Side-chain replacements in a minibinder against an N-acetyltransferase domain-containing protein

The starting design is a 74-residue, three-helix minibinder, and its target is an N-acetyltransferase domain-containing protein.

Target: MTELRTDRLTLRRWRDADLEPWAAMNADPEVREHLGDPLTREQSDASVARFQAEFDRRGYGWWAVEVQATGEFIGFAGLDEVDDGMPFTGVEIGWRLARPAWGQGYATEAALAVLAHGFDTLELAEILAVTTAANLRSQAVMRRIGMTRDPAEDFDDPAAPEGPLRPNVLFRIARGARG

Starting design: NEAEEEFLQTVFAMIDALQEFLAEYKHNPDVDPRVIALARARLRFLLRILGNFSGGSKSGVREVLDARRAKRRF

Backbone model:
């Protein structure tokens, strides 16, 4: 169905074979450092069912990310509506990759393809990104793909307990602003 | 304790009701946008209440908050 392709990556619908490596990512406390407690296998499988249902309903969502040269699943990238509990609305971009896949420019590469899809195919006027203030790695990717932060829009995640997950930052990019 | 758990179950039910309302009506042009804005503000307030309890609570609060964050964090 709808796939996005880059020089090295395919962003595709999820497959049964993705469930085990996805569950391994979700069970790893280091992968979930900024996300909360690790997931059980059942919770991990349920998230994939949810991602697929959103794709069926909206035509966009979190794509499974595969390295073309090896066929390896390395995580997800995509778009979702901003959660209704946030102090802003819109469509957000996100990604999460397995630790062995970090440091190779994959998040940036996937995110650029997702932005192009959001602007060119879905005709979105703007795309948002949200992460904790402590997640400097994701913020660096946001800057590399052309997103900007206004410090006046820093916010506390209403669903986060007191601690490092509560302070968050908001990045934005408008269609046509990608240089 | 049991009283705190009953209160938290009430908050969970309110969160669920607001989420269902917003899922159905937030894009409906016939609904007054002020009603949508109020529902969103109340949802944020209730989530903040849960966030303040989650520092020490085990009564499902962490699960609700984690489920909401699971698809947004990088």
């Amino acid at each position: 169905m709808t796939e996005l392709r880059t020089d090295r990556l395919t962003l595709r619908r999820w497959r049964d074979a993705d469930l085990e490596p996805w569950a391994a990512m979700n069970a790893d406390p280091e992968v979930r450092e900024h996300l909360g407690d690790p997931l059980t296998r059942e919770q991990s499988d349920a998230s994939v069912a949810r991602f697929q249902a959103e794709f069926d309903r909206r035509g966009y969502g979190w794509w499974a990310v595969e390295v073309q040269a090896t066929g390896e699943f390395i995580g997800f990238a995509g778009l979702d509506e901003v959660d209704d509990g946030m102090p802003f609305t819109g469509v957000e971009i996100g990604w999460r990759l397995a630790r062995p896949a970090w440091g190779q420019g994959y998040a940036t590469e996937a995110a650029l393809a997702v932005l192009a899809h959001g602007f060119d195919t879905l005709e979105l006027a703007e795309i948002l990104a949200v992460t904790t203030a402590a997640n400097l790695r994701s913020q660096a990717v946001m800057r590399r793909i052309g997103m900007t932060r206004d410090p006046a829009e820093d916010f506390d995640d209403p669903a986060a307990p007191e601690g490092p997950l509560r302070p968050n930052v908001l990045f934005r990019i408008a269609r046509g602003a990608r240089g | 304790n049991e009283a705190e758990e009953e209160f938290l179950q009430t908050v969970f039910a309110m969160i669920d009701a607001l989420q269902e309302f917003l899922a159905e009506y937030k894009h409906n042009p016939d609904v007054d946008p002020r009603v949508i804005a109020l529902a969103r503000a109340r949802l944020r307030f209730l989530l903040r209440i849960l966030g303040n309890f989650s520092g020490g609570s085990k009564s499902g609060v962490r699960e609700v908050l984690d489920a909401r964050r699971a698809k947004r964090r990088f």

The binder's Leu22, Lys26, Arg40 and Leu43 gather around Asp84 in an acidic target loop. Its Leu47, Leu65 and Arg69 meet a second target loop at Pro158 and Ala159, while its Arg72 spans both loops through salt bridges to target Asp83 and Asp157. The binder's tail, Arg73 and Phe74, reaches further across the target. All structures and binding outcomes here are computed, not measured.

1. The R69I variant should bind about as well as the incumbent, meaning the best design so far. Arg69 in helix 3 hydrogen-bonds to the backbone of target Ala159, whereas isoleucine only grazes that residue and Leu35. The bond appears dispensable, and the starting design stays.

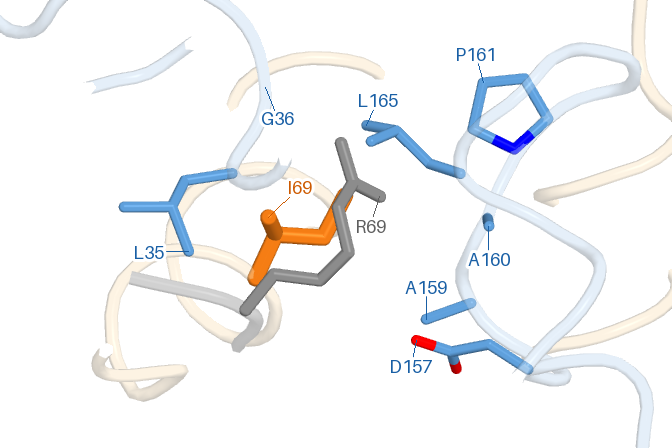
R69I near target Leu35 and Ala159, with the old side chain gray, the new one orange and target residues blue. Here and below, any dashes link polar atoms that lie close in one sampled model; the text counts only contacts that most of the models share.

2. With D66T, the binder likely ranks alongside the incumbent. Threonine removes a negative charge from helix 3 near target Asp37, and binder Ala70 gains packing against target Leu39. Relieving that repulsion seems to matter little, and the replacement is not kept.

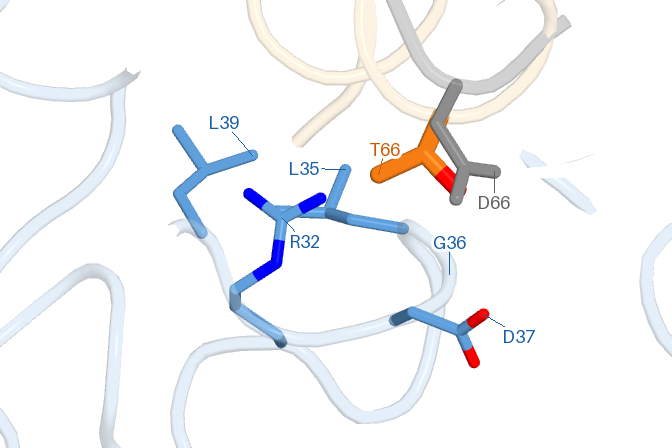
D66T beside target Asp37 and Leu39.

3. R68Y is a predicted improvement and becomes the incumbent. In helix 3, a salt bridge to target Asp83 gives way to hydrogen bonds with the target's Asp83 and Gly85 backbone, plus packing on Asp83 and Ala159. A ring touching both loops plausibly outweighs the losses, which include binder Arg40's salt bridge to target Asp84.

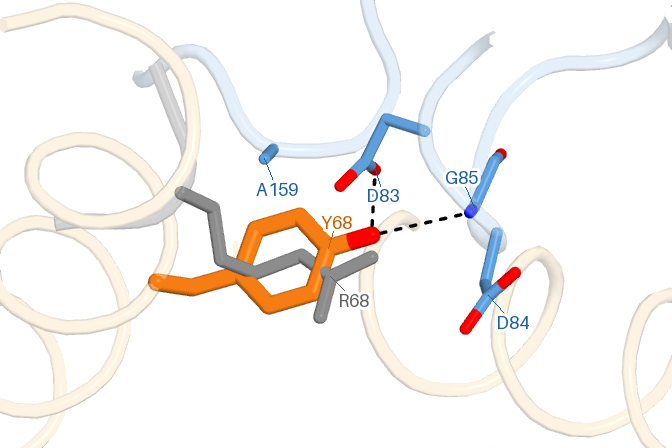
R68Y among target Asp83, Gly85 and Ala159.

4. For E2P, predicted affinity is about unchanged. Neither residue makes lasting target contact from the start of helix 1. Binder Phe74 loses a backbone hydrogen bond to target Arg32 at no evident cost, and the incumbent stays.

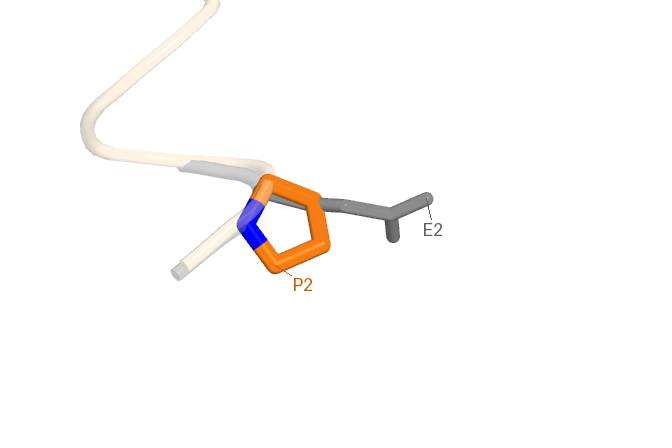
E2P, with the old binder laid onto the new pose and no target residue close enough to draw.

5. The L43Y/R73M variant should bind far less tightly than the incumbent. Leu43 in helix 2 rests on target Asp84 and Gly85, while the tail's Arg73 bonds to the target's His34 backbone and pairs with Asp157. The variant cannot be placed reliably, and this trial cannot apportion the blame. Both replacements are dropped.

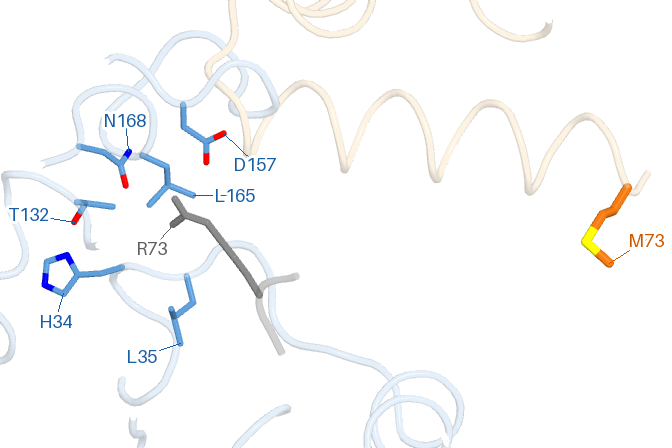
R73M laid onto the earlier design's pose, near target His34 and Asp157.

6. With G51A/K71R, the binder likely ranks far above the incumbent, and both replacements carry forward. Ala51 in helix 2 keeps glycine's backbone hydrogen bond to target Arg166, while Arg71 in helix 3 touches target Arg50 less than lysine does. Binder Arg48 and Leu65 gain packing on target Pro158 and Pro161, respectively. Alanine may steady the helix, but neither replacement is tested alone.

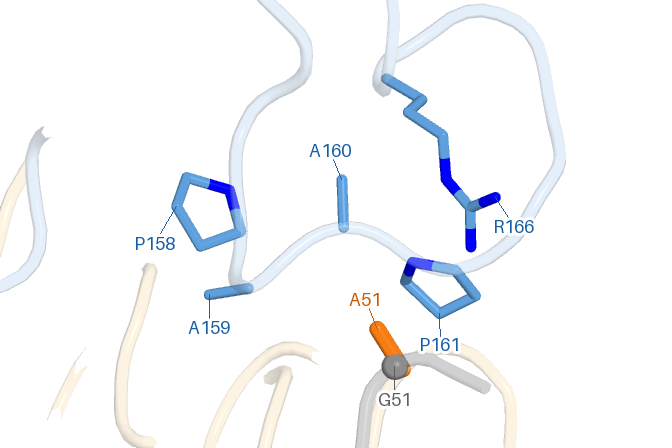
G51A near target Pro158, Pro161 and Arg166.

7. R73G is a large predicted regression and is discarded. In this incumbent, Arg73 lies against target Val130 and makes a backbone hydrogen bond to target Arg96. With glycine, no dependable binding arrangement emerges, perhaps because the tail loses bulk and becomes too flexible.

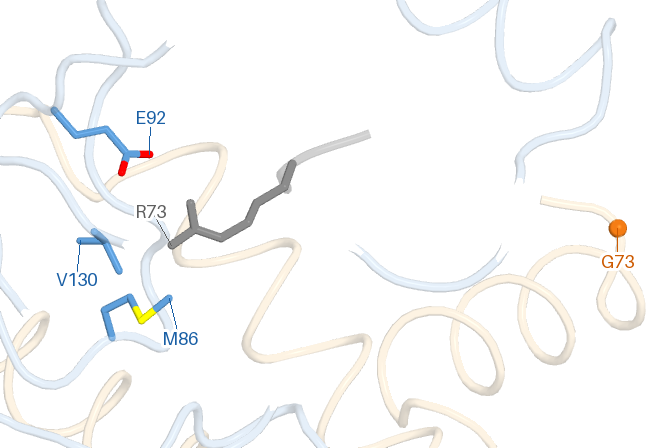
R73G laid onto the earlier design's pose, near target Met86, Glu92 and Val130.

8. A51M brings a large loss of predicted affinity, so alanine stays. Methionine contacts target Pro158 and Arg166, but the backbone hydrogen bond to Arg166 disappears. Binder Arg44 and Leu47 also lose their respective packing on target Pro158 and Ala159, suggesting that the long side chain displaces helix 2.

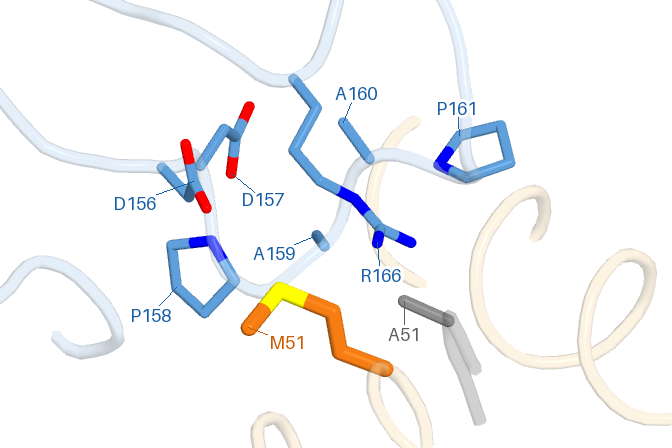
A51M beside target Pro158 and Arg166.

9. The V64Y variant should bind more tightly than the incumbent, and it takes over. Neither side chain at this helix 3 position holds a contact with the target. The only addition is binder His27 packing against target Glu81, so the contacts leave the gain largely unexplained.

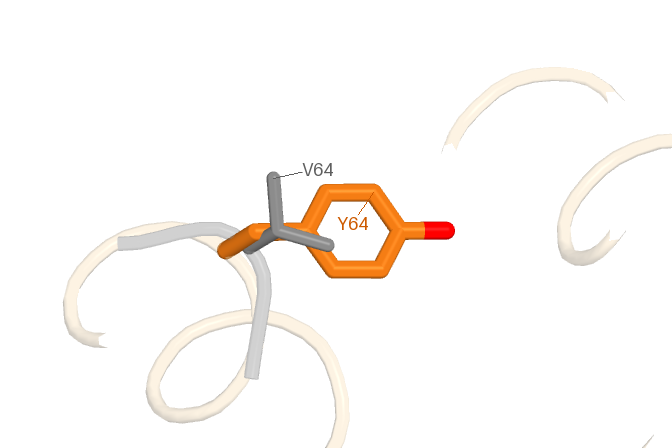
V64Y, with no target residue close enough to draw.

10. With A51S, the binder likely ranks level with the incumbent, which stays. Serine preserves the backbone hydrogen bond to target Arg166 and adds a bond to the backbone of target Pro158. Set against methionine, this suggests that small size matters more here than an extra polar contact.

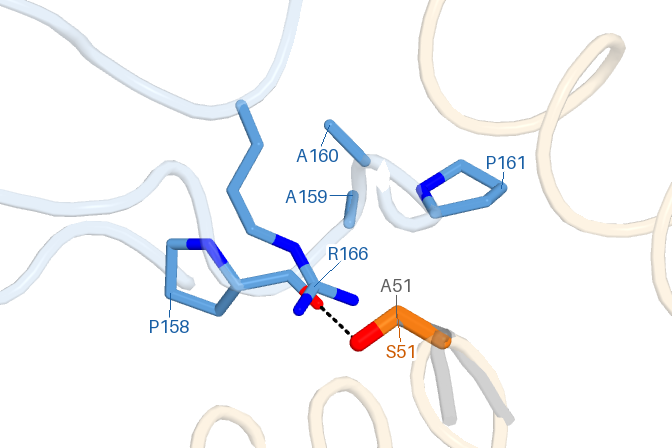
A51S near target Pro158 and Arg166.

11. L43H is a predicted step backward and is dropped. Leucine covers target Asp84 and Gly85, whereas histidine retains only Asp84. An aliphatic side chain probably fits this stretch better than a polar ring, even though binder Arg40 gains hydrogen bonds to the target backbone.

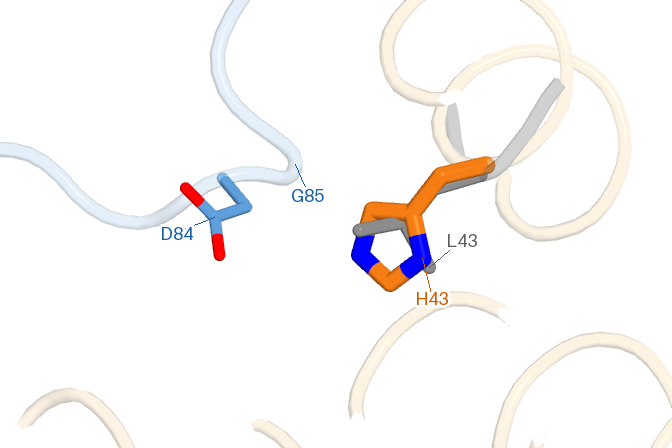
L43H against target Asp84 and Gly85.

12. For Y68D, predicted affinity falls sharply, so tyrosine stays. Aspartate gives up the contacts with target Asp83 and Ala159, and binder Leu65 and Arg69 also lose packing on that alanine. Removing the ring and putting negative charge near an acidic loop probably both hurt.

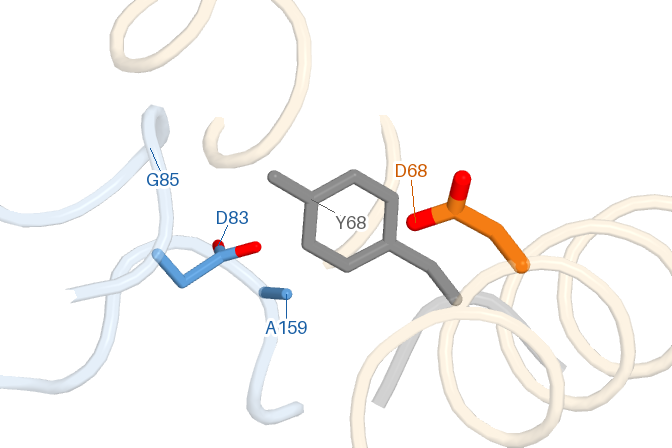
Y68D among target Asp83, Gly85 and Ala159.

13. The L22F/R71H variant should bind about as well as the incumbent. Phenylalanine in helix 1 inherits leucine's packing on target Asp84, and histidine inherits arginine's on target Arg50. Both sites seem tolerant, at least in combination, but the pair is not adopted.

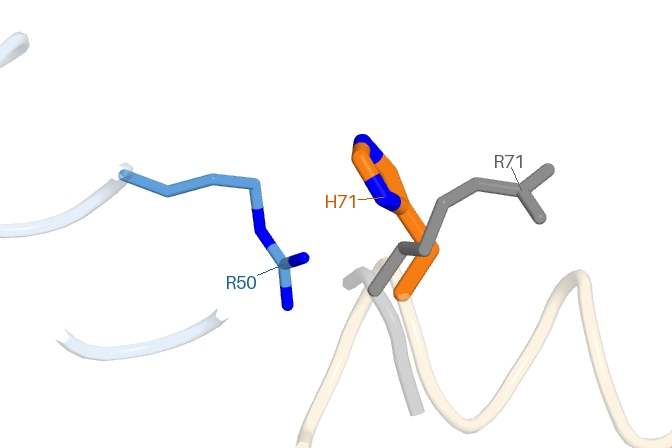
R71H beside target Arg50.

14. With L47R/L65V, the binder likely ranks far below the incumbent. From helices 2 and 3, the two leucines together cover target Pro158, Ala159 and Pro161. The variant has no trustworthy placement and is discarded. Adding charge at this nonpolar patch, shortening a side chain, or both could be responsible.

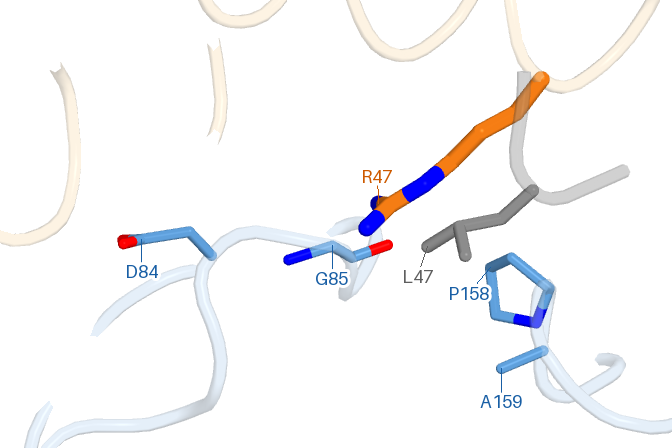
L47R laid onto the earlier design's pose, near target Pro158 and Ala159.

15. Q19H/L43F is a predicted regression and is not kept. Position 19 in helix 1 only skims the acidic loop before and after. Phe43 retains leucine's contacts with target Asp84 and Gly85, but binder Tyr68 loses packing on target Asp83. A poorly fitting ring at 43 would agree with the earlier trials, though Q19H may contribute.

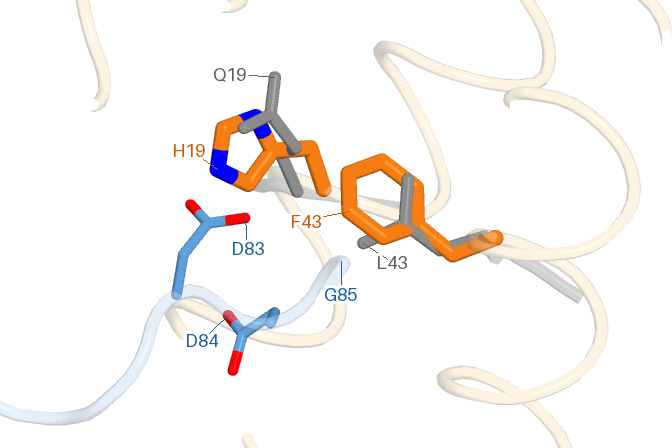
Q19H/L43F near target Asp83, Asp84 and Gly85.

16. R73Y leaves predicted affinity about level, and the incumbent stays. Arg73 now only brushes the target, while tyrosine lies against target Leu35 and makes a backbone hydrogen bond to target Arg96. Taken with the glycine result, this suggests that a substantial side chain matters more than positive charge.

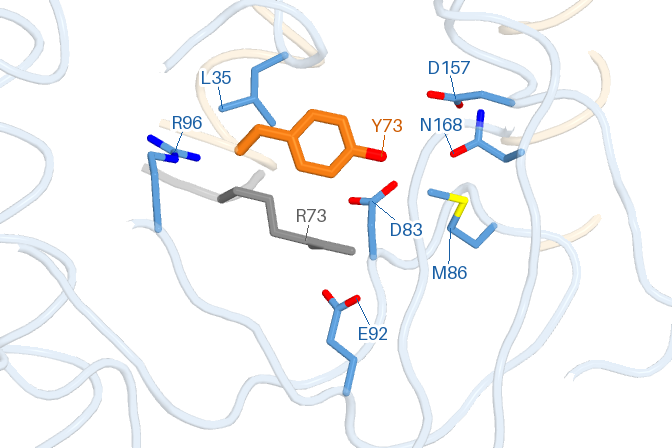
R73Y near target Leu35 and Arg96.

The best design overall carries G51A/V64Y/R68Y/K71R. It is predicted to bind far better than the start, with a confidently modelled interface.

Final design: NEAEEEFLQTVFAMIDALQEFLAEYKHNPDVDPRVIALARARLRFLLRILANFSGGSKSGVREYLDAYRARRRF

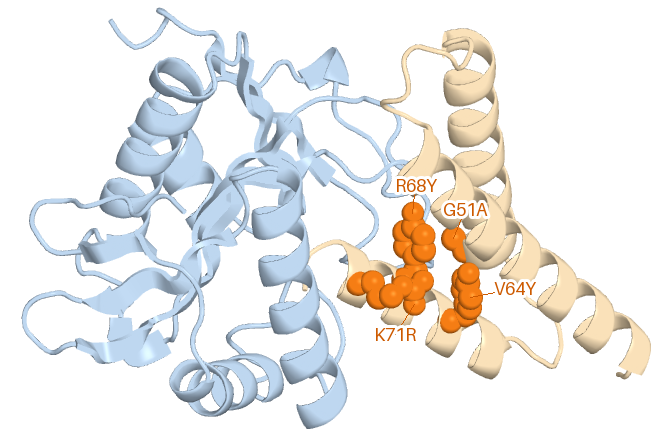
The final complex, with the target pale blue, the binder pale orange and the side chains of G51A/V64Y/R68Y/K71R as orange spheres.

For this target, the predictions favor a binder that holds both loops. At the acidic loop, binder Lys26 and Arg40 supply positive charge, while Leu43 supplies aliphatic packing. Binder Leu47 and Leu65 cover the proline-containing loop, and Tyr68 and Arg72 reach both. The predictions also favor a small residue such as alanine or serine at binder position 51, a substantial one such as arginine or tyrosine at 73, and, for unclear reasons, tyrosine at 64. They argue against rings at 43, bulk at 51, aspartate at 68, glycine at 73 and the combined L47R/L65V replacement.